# A minibinder interface on insect phosphopantothenoylcysteine decarboxylase

## The covered surface

The binder covers a patch of phosphopantothenoylcysteine decarboxylase from Hexapoda where helices display aliphatic side chains, histidines and a phenylalanine, bordered by charged residues and loops. All structures and binding outcomes described here are computed predictions, not measurements.

Target sequence: MMEKNKKNVLLCCTGSVATIKLKPLLDEILKHGTVVRVVVTEHAQHFFSAGDIPDGVEVFQDSDEWSMWKKRGDPVLHIDLGKWADAILIAPLDANTLAKIAQGICDNLLTCVIRAWDVRKPLLFCPAMNTRMWEHPVTASQICILKSWGYTEVPCIAKTLVCGDTGLGAMAELDTIVNALLGTISTV

Starting minibinder, 67 residues: GNPEMDRELERLIEKFAERAAKAEEAGDYALDMRVIYEAVKAIRAFAEKWGVDFVWAFDKLEEHTNW

Computed backbone of the complex, before any changes:
């Protein structure tokens, strides 16, 4: 009975400065009775510390797949994570990983999980990148590809600097992301 | 207020905002990422020293950068 209400969320963090918000994002997601595992890219690791991860939350990086695979018949981590997850949340999704996903490149743990993901299961993505990257025409094309597979965009927002300059590319507010996630997983 | 903390944060913001602006002007992505990584480390140490929230402190710096 209680197990039917718990959803397994795979939180994927990429190499955007927005990954500094991993702790408050995890704290909010966990409040709602979800079970969370985290997958990080190499560059994402610069933006959080071990103290940011609540007890009981597993964090996976590229080396974990290598160290687990030692012989024929050993578990394949990226497959096991995808089987475990009811939904994927990519927050933040940087320009580099967006490009890899849109083109089907799977050269690290995170992109291998996504490459093998059952598109009938929900995936939400939260773009975060420099405004010049956001404005490049390829960005819109790649986002369109992901949306054509049924993935849900949580759109980036404008950032206004103290000098008054304003540009799109900042990751959505945490409450926007969490509400979108909860709305999606409540229907599955 | 804590004026000593405020002055230290202001110095960190000035330092990293200037470096970020120079990296962006040069179009040097690798240098830009290095400035960001160093800023995260410095602001985390600042937040630990003064017992303030890391995200709050980093947001103050981010208001002066294109990050």
């Amino acid at each position: 009975m209680m197990e039917k209400n718990k959803k397994n969320v795979l939180l994927c963090c990429t190499g955007s400065v927005a990954t500094i918000k991993l702790k408050p994002l995890l704290d909010e997601i966990l409040k709602h009775g979800t079970v969370v595992r985290v997958v990080v890219t190499e560059h994402a690791q610069h933006f959080f510390s071990a103290g940011d991860i609540p007890d009981g939350v597993e964090v996976f990086q590229d080396s974990d797949e290598w160290s687990m695979w030692k012989k024929r018949g050993d578990p394949v981590l990226h497959i096991d994570l995808g089987k475990w997850a009811d939904a994927i949340l990519i927050a933040p999704l940087d320009a580099n990983t967006l490009a890899k996903i849109a083109q089907g490149i799977c050269d690290n743990l995170l992109t291998c999980v996504i490459r093998a993901w059952d598109v009938r299961k929900p995936l939400l993505f939260c773009p975060a990148m420099n405004t010049r990257m956001w404005e490049h025409p390829v960005t819109a094309s790649q986002i369109c590809i992901l949306k054509s597979w049924g993935y849900t965009e949580v759109p980036c927002i404008a950032k206004t600097l103290v000098c008054g300059d304003t540009g799109l590319g900042a990751m959505a507010e945490l409450d926007t992301i969490v509400n979108a996630l909860l709305g999606t997983i409540s229907t599955v | 207020g804590n004026p000593e903390m405020d002055r230290e944060l202001e110095r960190l913001i000035e330092k990293f905002a200037e470096r970020a602006a120079k990296a962006e002007e040069a179009g040097d992505y690798a240098l830009d990422m290095r400035v960001i990584y160093e800023a995260v480390k410095a602001i985390r140490a600042f937040a630990e020293k003064w017992g303030v929230d890391f995200v709050w402190a980093f947001d103050k710096l981010e208001e002066h950068t294109n990050w």

In the starting model, binder helix 2 lays Ile36, Tyr37 and Val40 against target Phe47, while its Arg44 pairs with target Asp52. Helix 3 brings Phe54 and Phe58 to the hydrophobic patch at target Val17 and Ile20. The end of that helix and the tail beyond it form backbone hydrogen bonds with target Lys159 and Val162.

Each candidate is made by mutating the parent sequence, the best binder up to that point, and is compared with it.

## Helix 2 and the flanking positions

The first candidate combines Pro3Glu, Lys15Arg, Glu24Asp and Glu62Ser, and is predicted to be neutral. In helix 1, positions 3 and 15 have no lasting target contact, while Asp24 gains a salt bridge and a backbone hydrogen bond to target Arg132. In helix 3, Ser62 preserves the backbone bond to target Lys159. The added contacts bring no net gain, and the parent sequence stays.

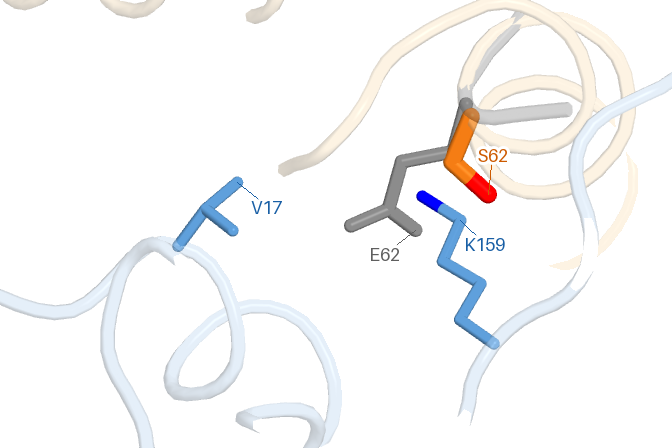
Glu62Ser beside target Val17 and Lys159, with the old side chain in gray, the new one in orange and target residues in blue. Each close-up shows one of several predicted models, with close polar atoms joined by dashes; the text goes by what most predictions agree on, which may be fewer bonds.

Tyr29Leu, Tyr37Ser, Arg44Trp and Glu63Val together are strongly disfavored by the calculation. In the parent, Tyr29 rests on target Met133, Tyr37 engages target His43, His46 and Phe47, Arg44 pairs with target Asp52, and Glu63 shares a backbone bond with target Val162. The mutant cannot be placed reliably on the target, so its contacts are unknown and no single mutation can be blamed. The set is dropped.

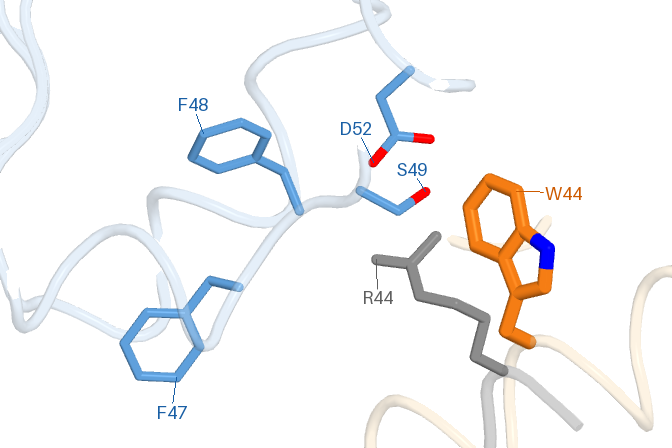
Arg44Trp with target Phe47, Phe48, Ser49 and Asp52.

Ile36Gln, in helix 2, outperforms the parent sequence in silico. Isoleucine touches target Val17 and Phe47; glutamine keeps only Phe47, which binder Met33 now also meets. A small adjustment in how the helix sits may help, but the contacts do not clearly explain why a polar residue is preferred. Gln36 is carried forward.

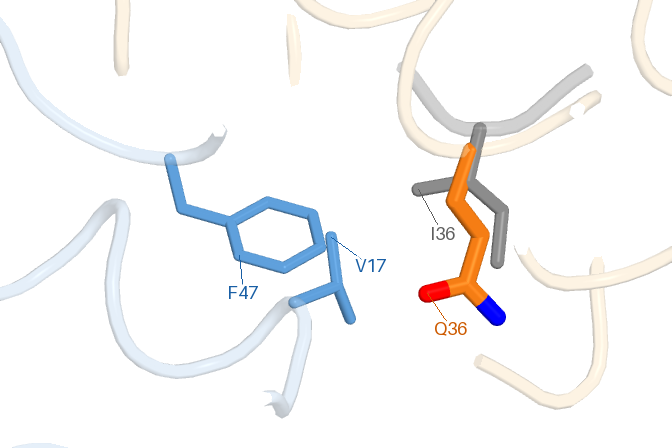
Ile36Gln with target Val17 and Phe47.

Further along helix 2, Arg44Pro ranks far lower and is discarded. Arginine in this parent forms a hydrogen bond to target Ser49 and a salt bridge to target Asp52. Proline makes neither and lies against target Ile20 in an altered pose, where binder Glu24, Val40 and Phe54 gain contacts with target Arg132, Ile20 and Pro24, respectively. The lost polar pairing is a likely cause, possibly compounded by proline straining the helix.

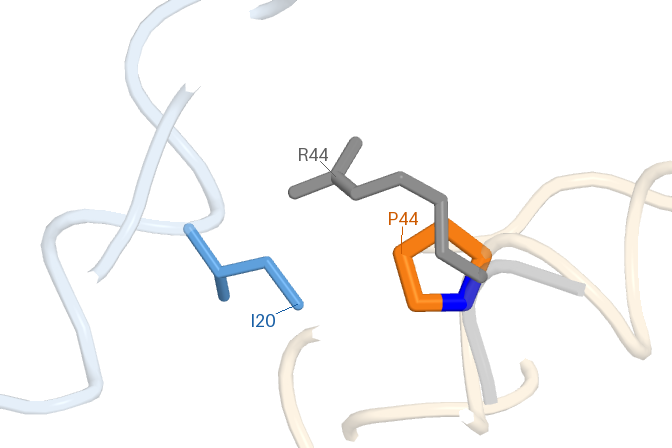
Arg44Pro near target Ile20, with the old binder laid onto the new pose.

At the neighboring position, Ala45Lys leaves the ranking essentially unchanged. Neither side chain engages the target consistently, which probably explains why extra length and a positive charge are tolerated. The parent keeps Ala45.

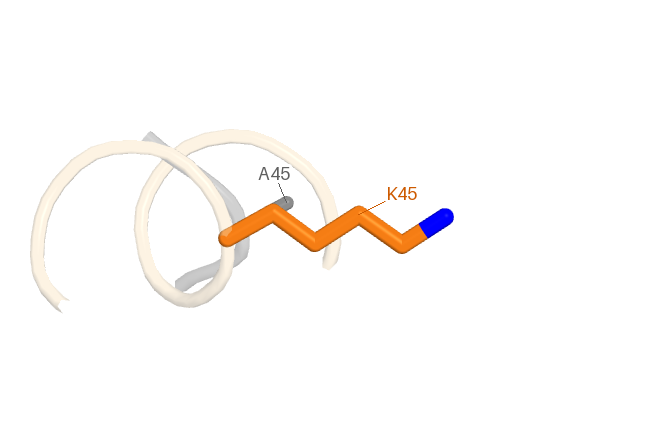
Ala45Lys, with no target residue close enough to be drawn.

Arg44Leu is expected to reduce affinity sharply. The bonds to target Ser49 and Asp52 disappear, and leucine finds no stable partner in their place. Because leucine suits a helix well, this result suggests that losing arginine's polar contacts is costly even without the backbone strain of proline. Arg44 stays.

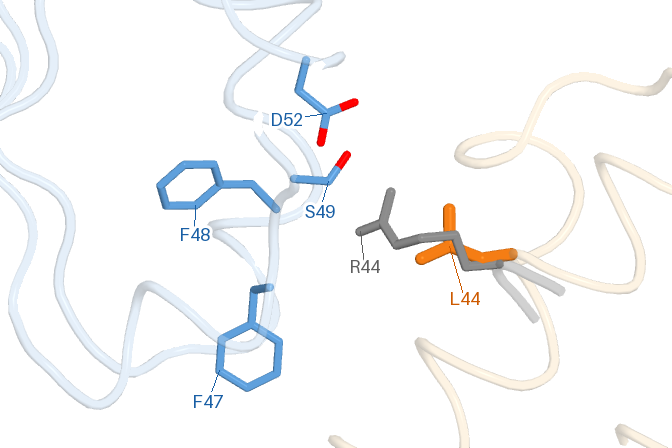
Arg44Leu with target Phe47, Phe48, Ser49 and Asp52.

In the tail, Thr65Leu is predicted to be neutral. Threonine only grazes target Leu161 in this parent, whereas Leu65 makes a backbone hydrogen bond to target Lys159, and binder Asn66 gains hydrogen bonds to target Asn130 and Thr131. These extra bonds do not translate into a higher rank, and the mutation is not kept.

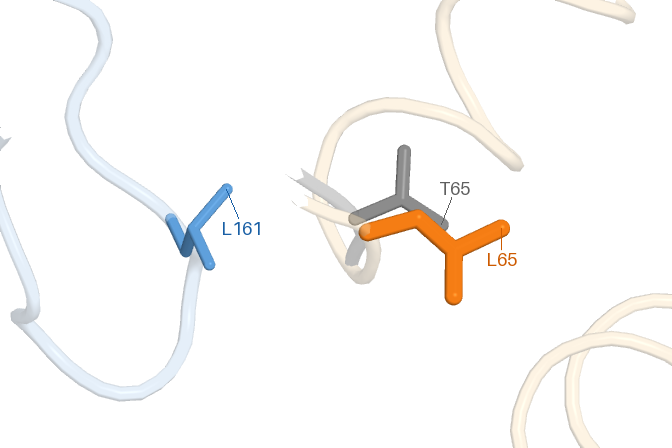
Thr65Leu beside target Leu161.

Tyr29Ser, in helix 2, is neither favored nor disfavored by the calculation. Tyrosine lies against target Met133, and the much shorter serine loses that contact without gaining another. The ring therefore appears to contribute little, although Tyr29 remains in the parent sequence.

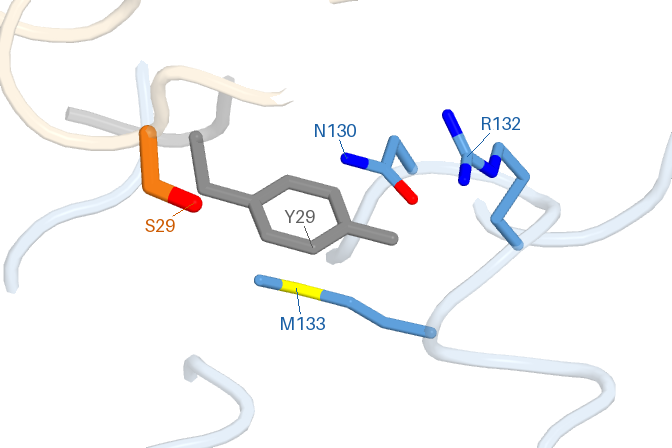
Tyr29Ser with target Asn130, Arg132 and Met133.

## Helix 3, the tail and the middle of helix 2

Glu62Leu, in helix 3, is predicted to be beneficial. Glutamate in this parent only brushes target Val17, Ile20 and Leu161, while leucine settles against Val17 and makes a backbone hydrogen bond to target Lys159. A nonpolar side chain plausibly suits these surroundings better than a carboxylate, and offers packing that the small serine tried earlier could not. Leu62 joins the parent sequence.

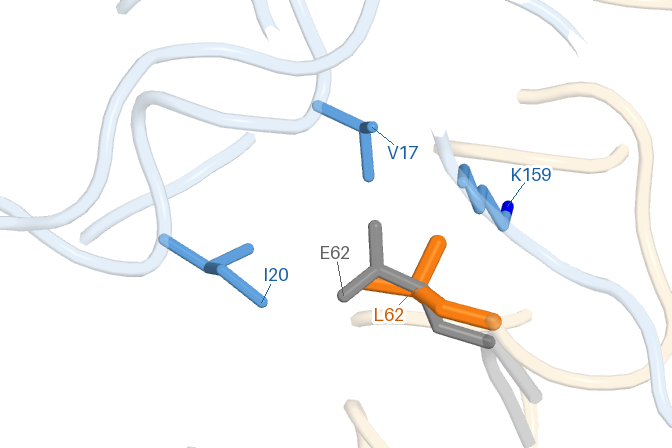
Glu62Leu with target Val17, Ile20 and Lys159.

A candidate carrying Tyr37Asp and Val40Gln underperforms in silico by a wide margin and is set aside. Tyrosine's hydrogen bond to target His43 and its packing with target His46 and Phe47 shrink to a marginal contact with His46. Gln40 retains valine's contact with Phe47 and bonds to the His46 backbone, but binder Met33 loses Phe47. Stripping nonpolar surface from this face of helix 2 probably hurts, though the two mutations cannot be separated here.

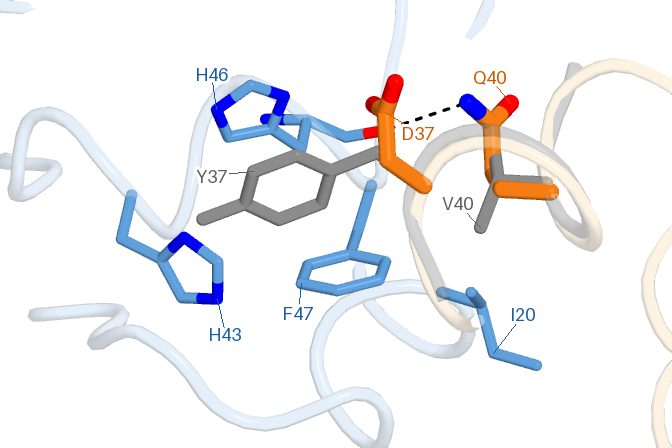
Tyr37Asp and Val40Gln with target Ile20, His43, His46 and Phe47.

The tail mutations Thr65Val and Asn66Asp are together expected to enhance affinity. Position 65, whose backbone bonds to target Lys159 in the current parent, keeps that bond. Asn66 has a backbone bond to target Asn130, whereas Asp66 fits against target Asn130 and Thr131 and hydrogen bonds to both the backbone and side chain of Thr131. Binder Met33 loses its contact with target Phe47. The carboxylate, a good hydrogen bond acceptor, may secure the tail, but neither mutation is tested alone. Both are carried forward.

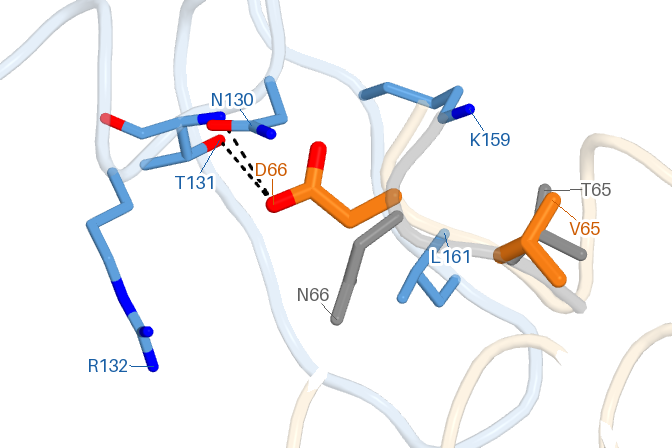
Thr65Val and Asn66Asp with target Asn130, Thr131, Arg132, Lys159 and Leu161.

His64Tyr, at the end of helix 3, ranks level with the parent sequence. Either ring leans on target Val162, and the tyrosine hydroxyl finds no new partner on the target. The mutation is not adopted.

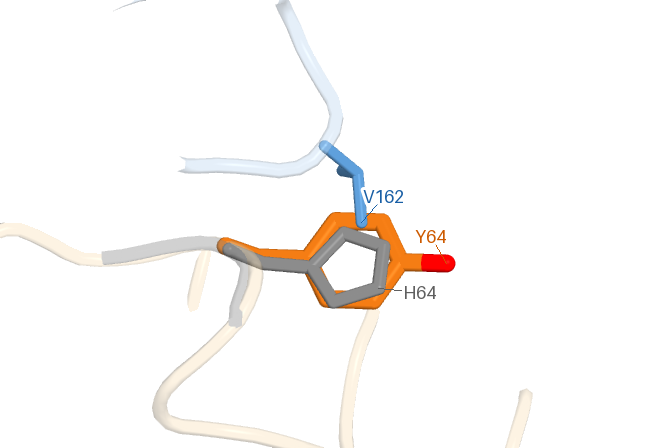
His64Tyr beside target Val162.

With His64Trp, the prediction is also neutral. The larger indole still reaches only target Val162, suggesting that histidine already supplies whatever packing the small valine can use. His64 is retained.

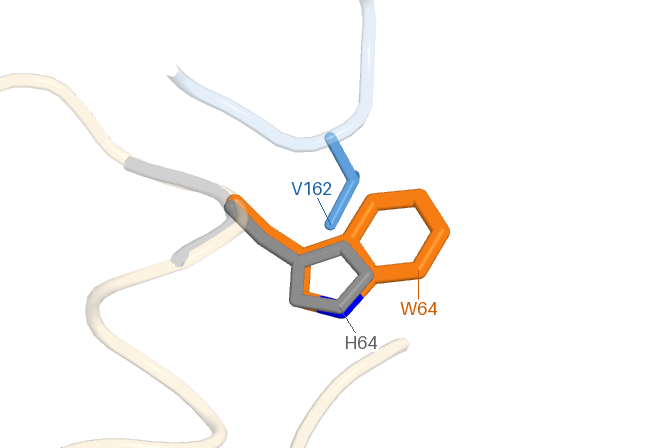
His64Trp beside target Val162.

## The aromatic positions and their surroundings

Tyr37Leu is disfavored by the calculation and is not kept. Leucine maintains contact with target His46 and Phe47 but loses the hydrogen bond to target His43. The cost could reflect the missing hydroxyl or the missing flat ring, which can lie broadly against other rings; this mutation removes both at once.

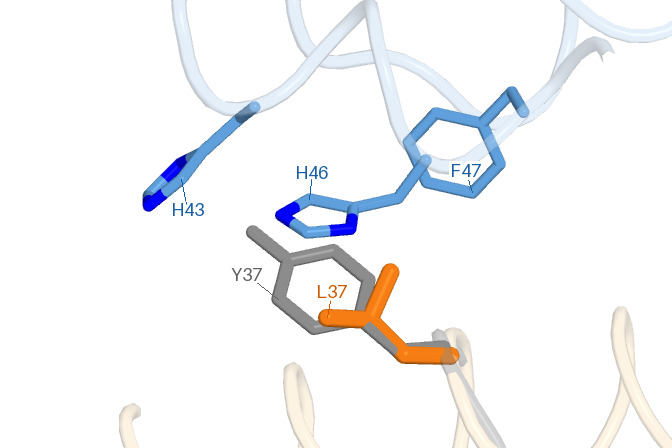
Tyr37Leu with target His43, His46 and Phe47.

At the binder's last residue, Trp67Leu is predicted to be deleterious. Both side chains touch target Val17, and binder Met33 gains a contact with target His43, so the contacts alone do not explain the decline. The broad indole may cover the hydrophobic patch more fully. Trp67 stays.

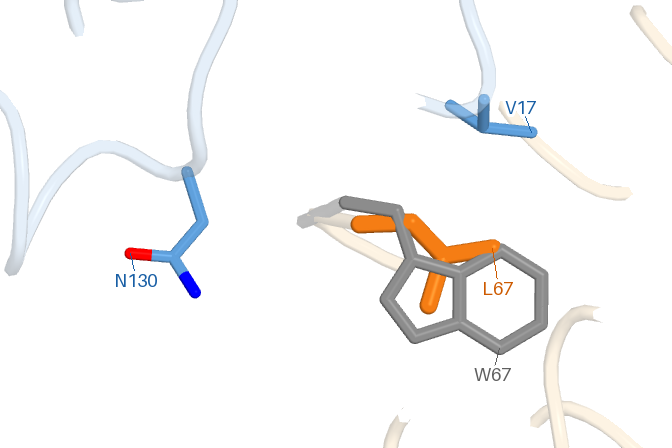
Trp67Leu with target Val17 and Asn130.

Combining Tyr37Phe, Arg44Lys, Phe54Leu and Leu62Val gives a candidate that ranks lower. Phe37 lies against target His43, His46 and Phe47 without tyrosine's hydrogen bond. Lys44 keeps the salt bridge to target Asp52 and adds contact with target Ile20, which position 54 still touches. Val62 only skims target Lys159 and Leu161, and the backbone bonds from binder positions 62 and 65 to Lys159 are lost. Binder Met33 gains target His43, and binder Val40 gains target Val17 and Ile20. Loosening near Lys159 may be responsible, but no mutation is isolated, and none is retained.

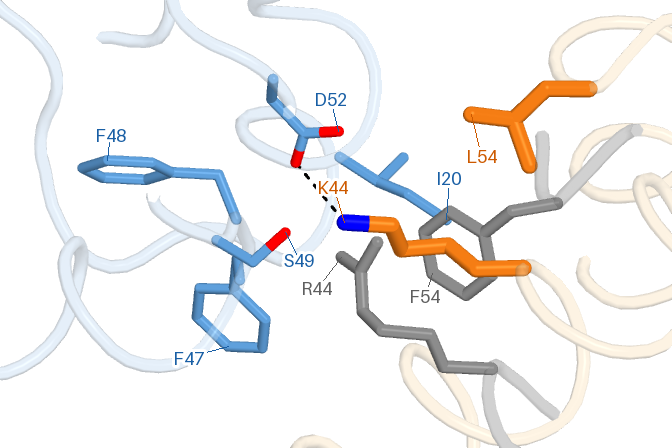
Arg44Lys and Phe54Leu with target Ile20, Phe47, Phe48, Ser49 and Asp52.

Combining Lys15Tyr, Tyr37Phe, Lys41Pro and Asp59Glu is favored by the calculation. Positions 15 and 41 make no persistent target contact before or after. Phe37 again trades the hydrogen bond to target His43 for packing, while keeping target His46 and Phe47. In helix 3, Asp59 hardly reaches target Ile20 and Lys21, but Glu59, longer by one methylene, forms a salt bridge with Lys21. That pairing is a plausible source of the gain, although the credit belongs to the set. All four mutations are carried forward.

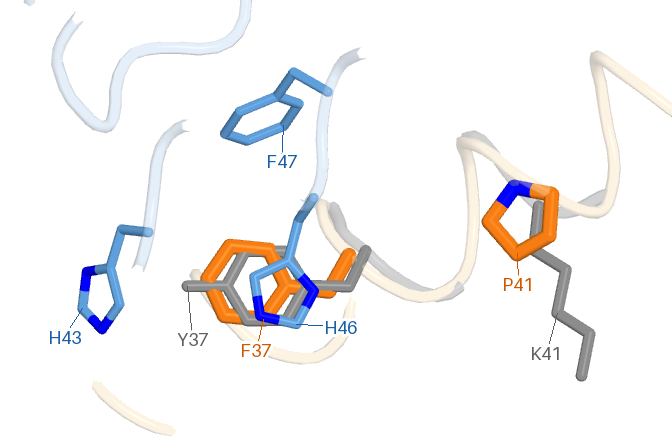
Tyr37Phe and Lys41Pro with target His43, His46 and Phe47.

## The whole interface

This last candidate is the best overall, ranking far higher than the starting design, with a confidently predicted interface. It carries Lys15Tyr, Ile36Gln, Tyr37Phe, Lys41Pro, Asp59Glu, Glu62Leu, Thr65Val and Asn66Asp.

Final sequence: GNPEMDRELERLIEYFAERAAKAEEAGDYALDMRVQFEAVPAIRAFAEKWGVDFVWAFEKLLEHVDW

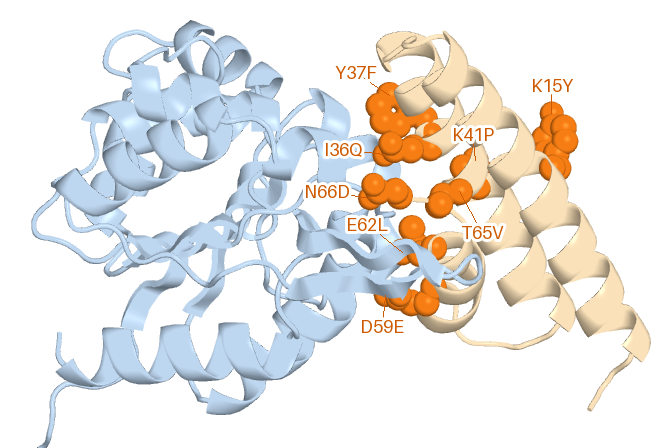
The final complex, with the target in pale blue, the binder in pale orange and the side chains that differ from the start as orange spheres.

The predictions favor a largely nonpolar center with matched charges at its edges. Against target His43, His46 and Phe47, they favor an aromatic ring at binder position 37, whose hydroxyl appears dispensable, flanked by Gln36 and Val40. Binder Phe54, Phe58, Leu62 and Trp67 cover the patch at target Val17 and Ile20, with single mutations supporting leucine over glutamate at 62 and tryptophan over leucine at 67.

At the edges, the clearest preference is for binder Arg44 opposite target Asp52. Glu59 facing target Lys21 and Asp66 facing target Thr131 are favored as parts of combinations. The best model also pairs binder Glu24 with target Arg132 and keeps the backbone bonds to target Lys159 and Val162. Binder positions 29, 45 and 64 tolerate the single substitutions tried. The calculations argue against leucine or proline at 44, a nonaromatic residue at 37, and shrinking Trp67 to leucine.